The target is a carboxymuconolactone decarboxylase family protein.

Target sequence: MRLTEPRLAPLGDADLNPDQEAVLAGFRTGGRDYNIFRTFARDPAALKAFLVWGGHVLSNDNPLGARRREIAILRTGFLCKAGYEWARHVPIARHAGMSEAEIAAIKAGAGDPAWDEPDRALLTATDALVTDHFIDDAGWQALCAYFSEAERLALIFTVGQYTMVSMFLNSVGVQLDGDVTLDPDLVPRG

Starting minibinder sequence: DDDDDDDDDVLYSFYIDDGNKYYFYVVLSEGGNFKAKKFTLSESEYDKLRKHFDFEEIFAILYDLAKDKDLDSDEDINKALKKFIKKLK

Here is the predicted structure of the unmutated complex.
């Protein structure tokens, strides 16, 4: 979280045009009426395209599987200082079977002794993608030792997706919904 | 309350169109795993559905179909939806 107030506030029901209403109706029906979607819906065409791709990234069709997907998402959000993304994805990571100790170890990154070799390779590559936008030969070979071609592509796409989400959340100042709390390591800094 | 002992909670849903077809997605949570179910309608099927229901009503119908354990595939749920639409006046 980088801002204490939104630069672009989430749309209220009275402010929705027909395209915005259409794209948001499913979230209201499903009980997932979150600030991220009401803010993103300021561009309803972009939100529609994002939801198709974002739905794939979060689905069982993503070959990383839920646990490793959430490791990459949480690490990306942490490095981007995206407190909203972290807050929304910690419960998902718990449901994927991650312990609180493992979630805390994501903050430390690949160097934490909790990680086995595949998870360390995944975290190392995630850091490279976020900070350098490139996986060097050593990182690529470490991934090849444990991950298929499909899994390595999925890691790149998952990290890219959540880097874009983090840039959006931080720059627009999307504030937390009432059902989650901000991690103290991801508070705005003065 | 409404997130009770059923393990197919709706996380979000939305629709898109490409000018000729209309796609509705329902993304379910199943113990931390996400499952997307896709409904595909022709323009005439979509127009008929919209004549009778607003978007919130449509998503409620799609949510019921997506949760139906007897409908295992996108093909099965699409057949059920199209059968429902054919019965509308």
């Amino acid at each position: 979280m980088r801002l204490t107030e939104p630069r672009l506030a989430p749309l209220g029901d009275a402010d929705l045009n027909p395209d915005q209403e259409a794209v948001l109706a499913g979230f209201r029906t499903g009980g997932r009426d979150y600030n991220i979607f009401r803010t993103f819906a300021r561009d309803p065409a972009a939100l529609k395209a994002f939801l198709v791709w974002g739905g794939h990234v979060l689905s069982n069709d993503n070959p990383l599987g839920a646990r490793r997907r959430e490791i990459a998402i949480l690490r990306t959000g942490f490095l981007c200082k995206a407190g909203y993304e972290w807050a929304r994805h910690v419960p998902i990571a718990r449901h994927a079977g991650m312990s609180e100790a493992e979630i805390a170890a994501i903050k430390a990154g690949a160097g934490d002794p909790a990680w086995d070799e595949p998870d360390r390779a995944l975290l190392t590559a995630t850091d490279a993608l976020v900070t350098d936008h490139f996986i060097d030969d050593a990182g690529w070979q470490a991934l090849c030792a444990y991950f298929s071609e499909a899994e390595r592509l999925a890691l790149i796409f998952t990290v890219g997706q959540y880097t874009m989400v983090s840039m959006f959340l931080n720059s627009v100042g999307v504030q937390l919904d009432g059902d989650v709390t901000l991690d103290p390591d991801l508070v705005p800094r003065g | 309350d409404d997130d009770d002992d059923d393990d197919d909670d709706v996380l979000y849903s939305f629709y898109i169109d490409d000018g000729n077809k209309y796609y509705f997605y329902v993304v379910l949570s199943e113990g931390g795993n996400f499952k997307a179910k896709k409904f595909t309608l022709s323009e005439s099927e979509y127009d008929k559905l919209r004549k009778h229901f607003d978007f919130e009503e449509i998503f409620a119908i799609l949510y019921d179909l997506a949760k139906d354990k007897d409908l295992d595939s996108d093909e099965d749920i699409n057949k059920a939806l199209k059968k429902f639409i054919k019965k509308l006046k």

All structures and binding effects described here are computed predictions, not measurements.

The first variant puts phenylalanine in place of the binder's Tyr15, and the result is a loss in predicted binding relative to the starting design, which serves as the baseline. The edit removes a hydroxyl from the first strand while keeping the ring. Neither design can be placed reliably on the target, so contacts cannot explain the loss. Tyr15 stays.

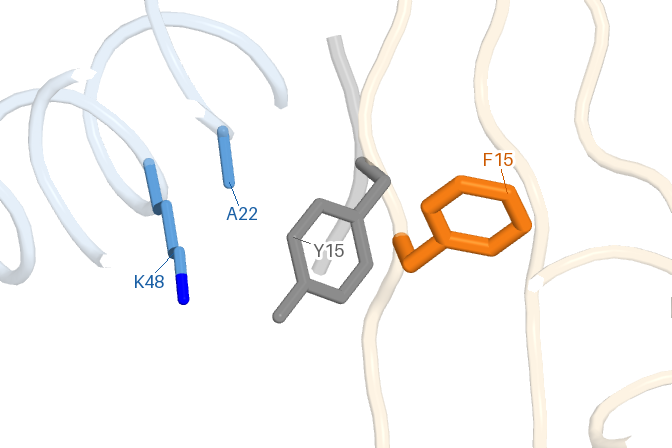
Phenylalanine in place of Tyr15, with the old side chain in gray, the new one in orange and target residues Ala22 and Lys48 in blue. Only one of the repeated predictions is pictured each time, with dashes for its possible hydrogen bonds; the description keeps to bonds found in a majority of the models.

Carrying tryptophan in place of Tyr25 and threonine in place of Glu56, the binder is predicted to bind worse than the baseline. The second strand gets a larger ring and the second helix loses a negative charge. The binding mode remains uncertain, and the two effects cannot be separated. Both edits are dropped.

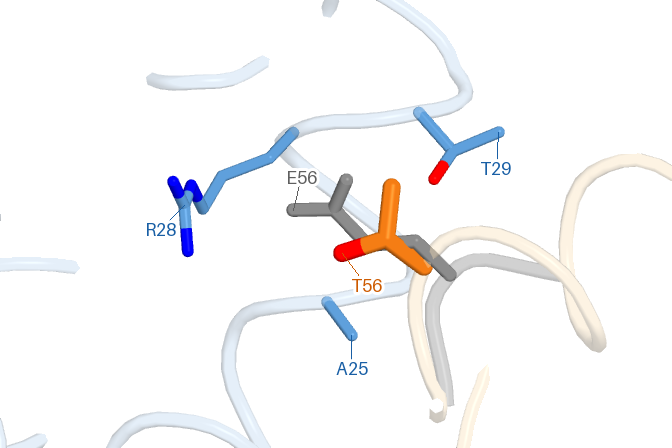
Threonine in place of Glu56, with target residues Ala25, Arg28 and Thr29.

Think of isoleucine in place of Phe55 as a downgrade to modelled binding. This second-helix position stays hydrophobic but trades a flat ring for a smaller, branched side chain. The ring's broader surface may matter, though there is no dependable model of either complex to show it. Phe55 is retained.

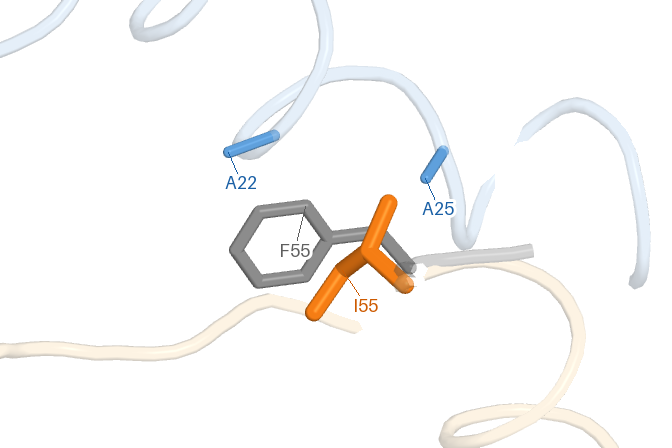
Isoleucine in place of Phe55, with target residues Ala22 and Ala25.

Consider glycine in place of Tyr12. Relative to the baseline, predicted affinity is lowered. Glycine removes the whole side chain and tends to loosen a strand, and either effect could be costly here in the first strand. With neither design docking convincingly, the cause stays open, and the tyrosine is kept.

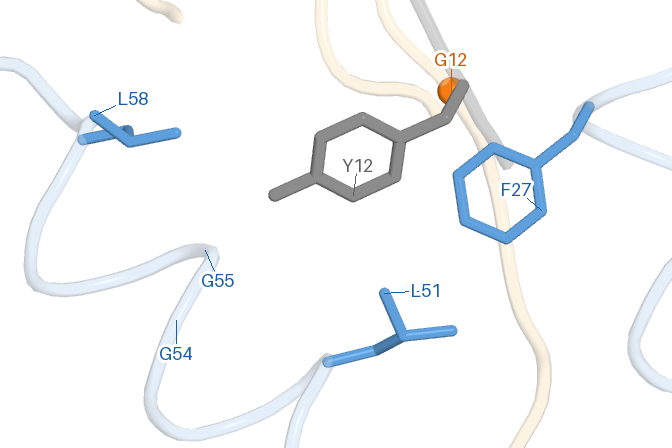
Glycine in place of Tyr12, with target residues Phe27, Leu51, Gly55 and Leu58.

With lysine in place of Tyr25 and histidine in place of Phe59, computed binding stays about where it was. This variant does take up a definite position: His59, on the second helix, rests against the target's Ala25, Gly26 and Thr29, while Lys25 finds no lasting partner on the target. The clearer placement brings no clear advantage, so the starting design remains the baseline.

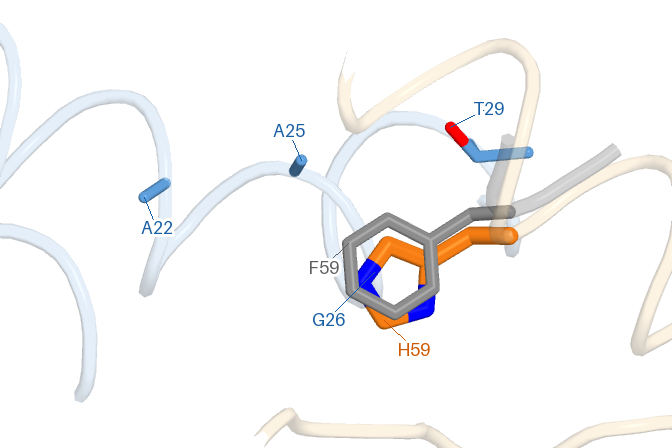
Histidine in place of Phe59, with target residues Ala25, Gly26 and Thr29.

For the variant with proline in place of Val10 and valine in place of Leu11, the result is a gain in predicted binding over the baseline. Where the starting design has no settled placement, Pro10 now lies against the target's Gly30 and hydrogen bonds through its backbone to the target's Arg32, which Val11 also touches. Proline restricts the backbone and valine favors an extended chain, so together they may shape this end of the first strand for binding. Neither can be credited alone, and both enter the new baseline.

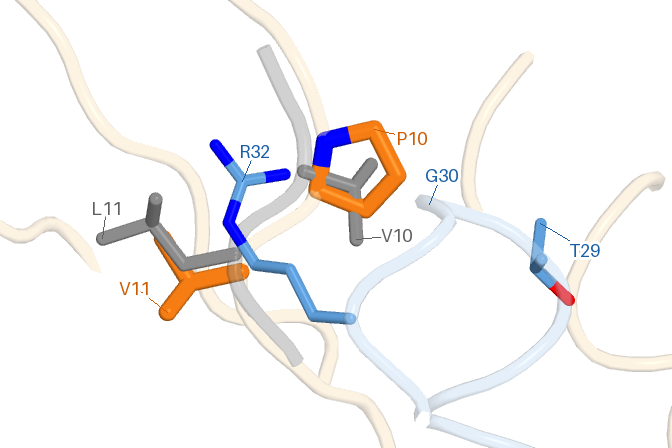
Proline in place of Val10 and valine in place of Leu11, with target residues Thr29, Gly30 and Arg32.

Carrying valine in place of Tyr12, the binder is expected to bind far worse than the baseline. The tyrosine sits against the target's Phe27 and Leu51 and hydrogen bonds to the backbone of its Gly55. With valine, the complex is no longer well defined. Since valine suits a strand, the likelier problem is a side chain too short to fill the space and unable to hydrogen bond. The edit is discarded.

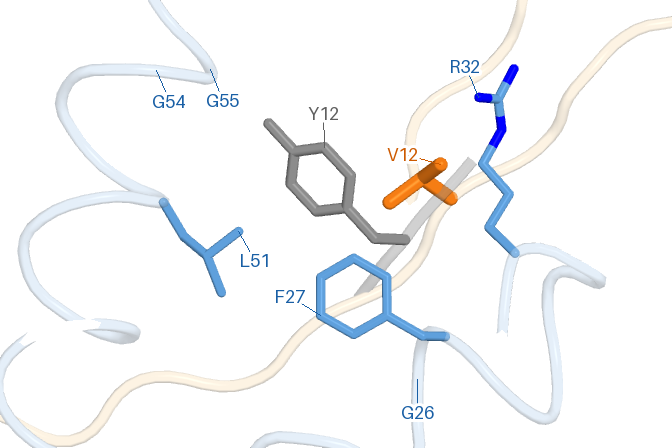
Valine in place of Tyr12, with target residues Phe27, Leu51 and Gly55.

Think of phenylalanine in place of Tyr12, together with valine in place of Phe59, as a large downgrade to predicted binding. One edit removes the hydroxyl that can reach the target's Gly55 backbone, and the other removes the ring covering its Ala25 and Gly26. The binder loses its reliable placement. Either edit could be responsible, so this does not establish that the hydroxyl is essential. Neither is kept.

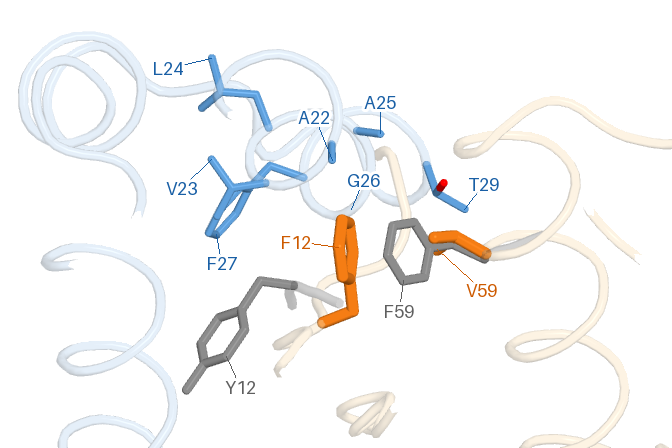
Phenylalanine in place of Tyr12 and valine in place of Phe59, laid onto the earlier design's pose, with target residues Ala25, Gly26 and Phe27.

Consider valine in place of Pro10 and arginine in place of Tyr12. Modelled affinity falls far below the baseline, and no trustworthy docking remains. Position 10 reverts to its starting residue, giving up the proline that meets the target's Gly30 and Arg32. Arginine would bring a charge beside the target's nonpolar Phe27 and Leu51, probably a poor match, although its share of the loss is unknown. The baseline stands.

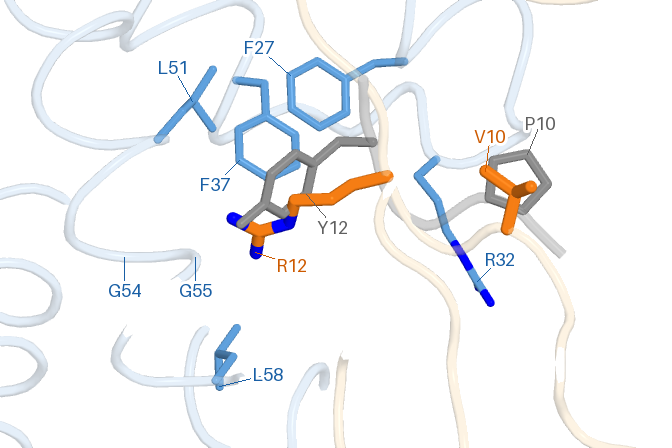
Arginine in place of Tyr12 and valine in place of Pro10, with target residues Phe27, Arg32, Leu51 and Gly55.

When it comes to lysine in place of Tyr15, predicted binding gets much worse. The tyrosine only grazes the target's Ala22 and Lys48, yet the variant has no clear binding mode. Such light contacts do not explain so large a loss. Repulsion from Lys48 may contribute, but uncharged phenylalanine also fares worse in the starting design, which suggests a role for tyrosine itself. It stays.

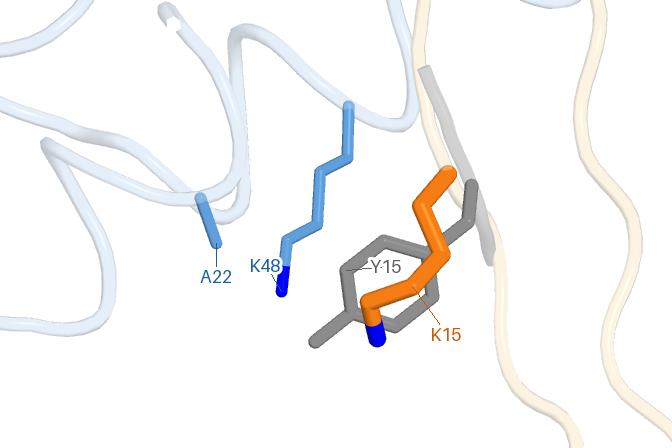
Lysine in place of Tyr15, with target residues Ala22 and Lys48.

The variant with tyrosine in place of Phe59 yields a gain in computed binding over the baseline. The ring still covers the target's Ala25 and Gly26, and the residue now also touches Thr29 and hydrogen bonds to the backbone of Ala22. Small residues leave this target helix open to a flat ring, and the added hydroxyl plausibly secures it. Elsewhere, the backbone of binder Tyr15 gains a hydrogen bond to target Lys48 and binder Tyr63 meets target Thr29, while binder Ile16 parts from target Val52. Tyr59 joins the baseline.

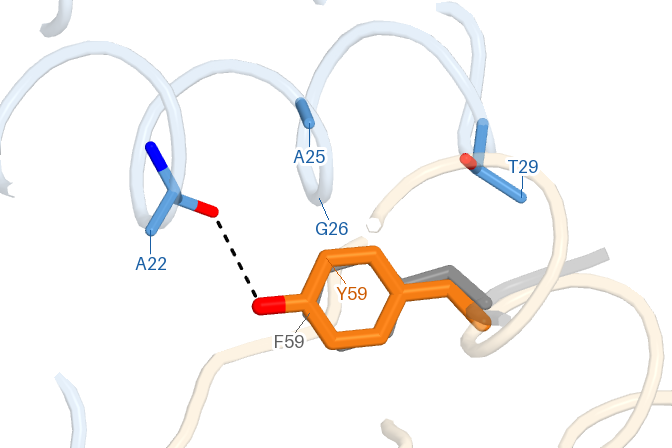
Tyrosine in place of Phe59, with target residues Ala22, Ala25, Gly26 and Thr29.

Carrying alanine in place of Ser29 and phenylalanine in place of Tyr63, the binder is predicted to bind better than the baseline. Binder position 29, in the second strand, makes no consistent target contact before or after. On the second helix, Phe63 keeps the contact with the target's Thr29 and extends to its Gly30, although binder Glu56 stops packing against target Arg28. The less polar ring may sit more comfortably at the end of the target helix, but an indirect benefit from alanine is also possible. Both are carried forward.

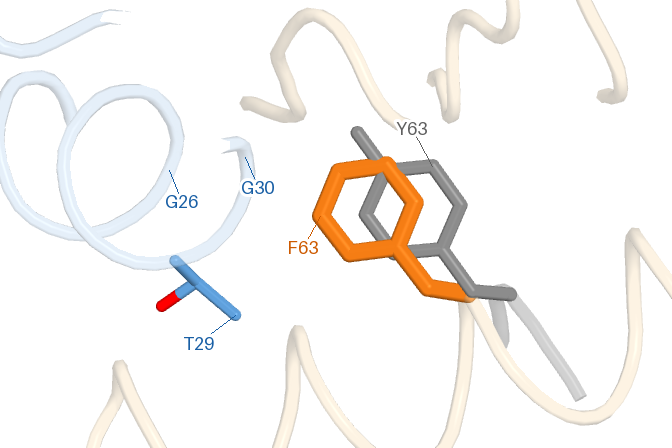
Phenylalanine in place of Tyr63, with target residues Gly26, Thr29 and Gly30.

Think of methionine in place of Ala36 as an upgrade to modelled binding. From the third strand, alanine makes no sustained contact, whereas methionine reaches the target's Val52 and Gly55. Its long, flexible, nonpolar side chain appears to fill a gap above that helix. Binder Tyr25 also comes against Val52, and binder Phe34 forms a backbone-to-backbone hydrogen bond with target Asn60, suggesting a closer fit of the sheet. Met36 is adopted.

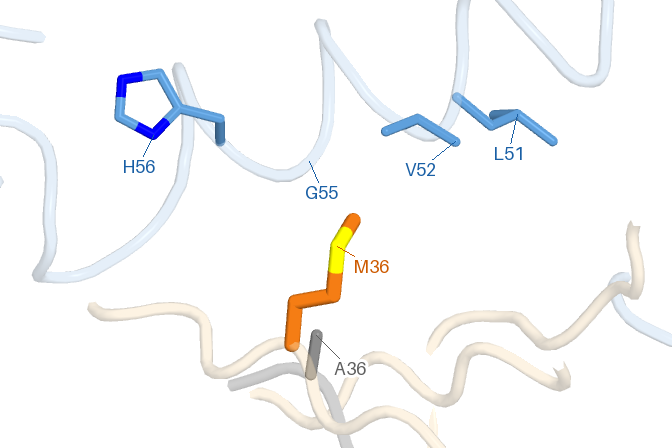
Methionine in place of Ala36, with target residues Leu51, Val52, Gly55 and His56.

Consider alanine in place of Gly32. Relative to the baseline, expected affinity is raised. This loop residue keeps its backbone hydrogen bond to the target's Arg69 and exchanges a backbone bond with target His95 for packing against His95 and Ala96. Binder Asn33 gains a hydrogen bond to Arg69, while binder Phe34 meets target Ser59 and gives up its bond to target Asn60 and its contact with Ile92. The added methyl group may both supply nonpolar surface and steady the loop. Ala32 becomes part of the baseline.

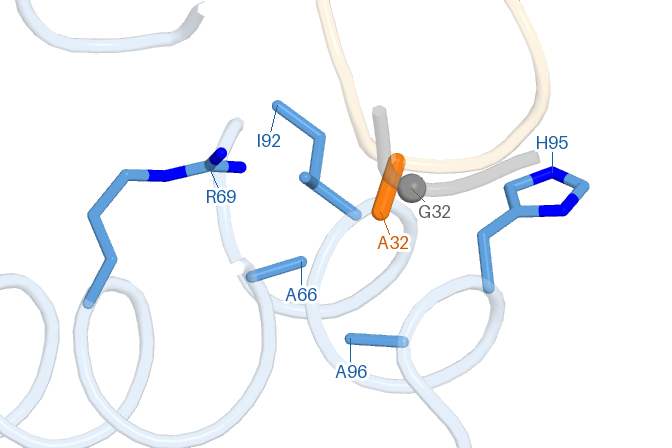
Alanine in place of Gly32, with target residues Arg69, Ile92, His95 and Ala96.

With methionine in place of Val27, predicted binding is essentially unchanged. Unlike valine, the longer side chain reaches from the second strand to the target's Gly55. Binder Ala32 and Phe34 pick up target Ile92, and Phe34 regains its backbone bond with target Asn60. However, binder Asn33 loses its hold on Asn60, and binder Tyr12 loses the hydrogen bond that in this baseline goes to the backbone of target Leu51. Gains and losses seem to cancel, and Val27 stays.

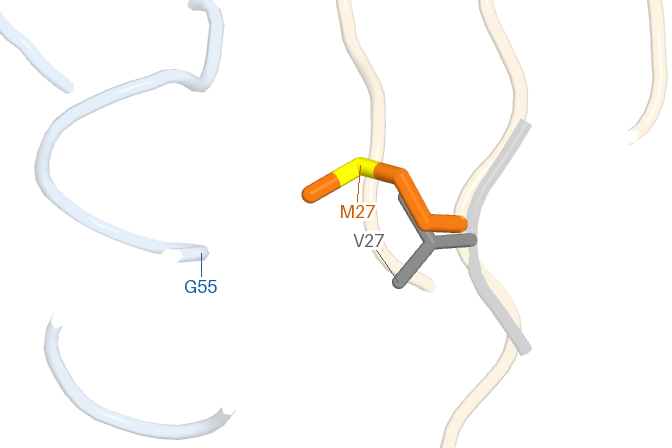
Methionine in place of Val27, with target residue Gly55.

For the variant with histidine in place of Lys69, the result is near parity with the baseline in computed binding. Neither side chain engages the target in any sustained way from this binder loop, which probably explains why the change in shape and charge matters little. The edit is not taken up.

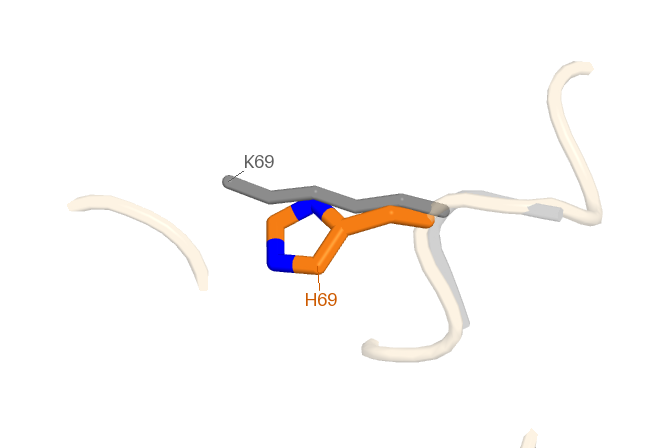
Histidine in place of Lys69, with no target residue close enough to be drawn.

Carrying phenylalanine in place of Pro10 and isoleucine in place of Gly31, the binder is predicted to bind worse than the baseline. Phe10 keeps proline's contact with target Gly30 and adds Thr29 and a backbone hydrogen bond to Arg32. In the binder's loop, Ile31 presses against target His95, which glycine only brushes. But binder Ser13 loses its backbone pairing with target Gly26, and binder Phe63 leaves Thr29 and Gly30. The new ring may displace Phe63, though a cost from replacing the loop glycine cannot be excluded. Both edits are dropped.

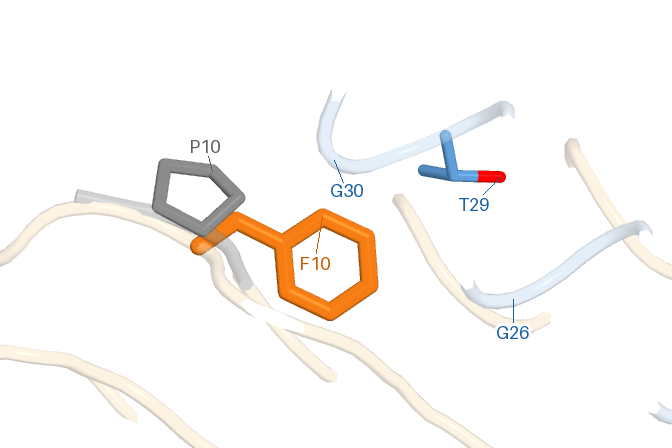
Phenylalanine in place of Pro10, with target residues Gly26, Thr29 and Gly30.

The best design overall carries Pro10, Val11, Ala29, Ala32, Met36, Tyr59 and Phe63. It is predicted to bind far better than the start, and its interface is modelled with confidence.

Final sequence: DDDDDDDDDPVYSFYIDDGNKYYFYVVLAEGANFKMKKFTLSESEYDKLRKHFDFEEIYAILFDLAKDKDLDSDEDINKALKKFIKKLK

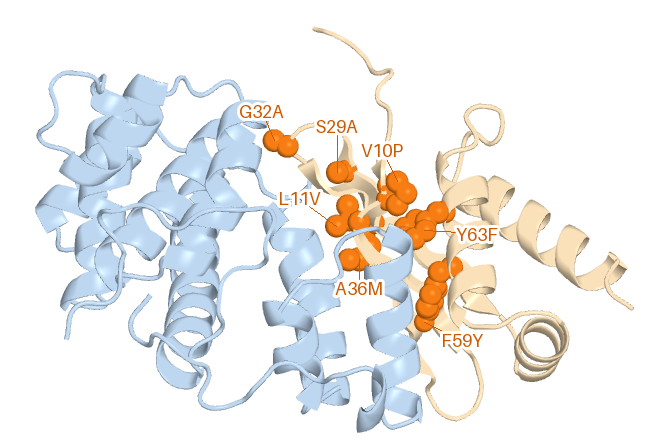
The whole final complex, with the target in pale blue, the binder in pale orange and the side chains that differ from the start as orange spheres.

Against this target, the predictions favor aromatic and other nonpolar side chains laid over helices rich in small residues, supported by hydrogen bonds to the backbone. In the binder's first strand, they favor tyrosine at 12, against target Phe27 and Leu51, and at 15, near target Lys48. Pro10 and Val11 are supported as a pair, meeting target Gly30 and Arg32. On the second helix, the preference is for rings along the target stretch from Ala22 to Gly30: phenylalanine at 55, tyrosine at 59 and phenylalanine at 63, the last tested only alongside Ala29. A long nonpolar side chain at 36 suits target Val52 and Gly55, and a small one at 32 suits target His95 and Ala96.

The modelled interface also includes binder Phe14, Ile16 and Tyr25 along the target stretch from Lys48 to Val52, Asn33 and Phe34 around target Leu58 to Asn60, and a salt bridge from Glu56 to target Arg28, though no variant isolates their contributions. The predictions argue against replacing Tyr12 or Tyr15, trading the helix's rings for smaller branched side chains, or enlarging positions 10 and 31 together. They favor added bulk where it fills a gap and leaves the main existing contacts in place.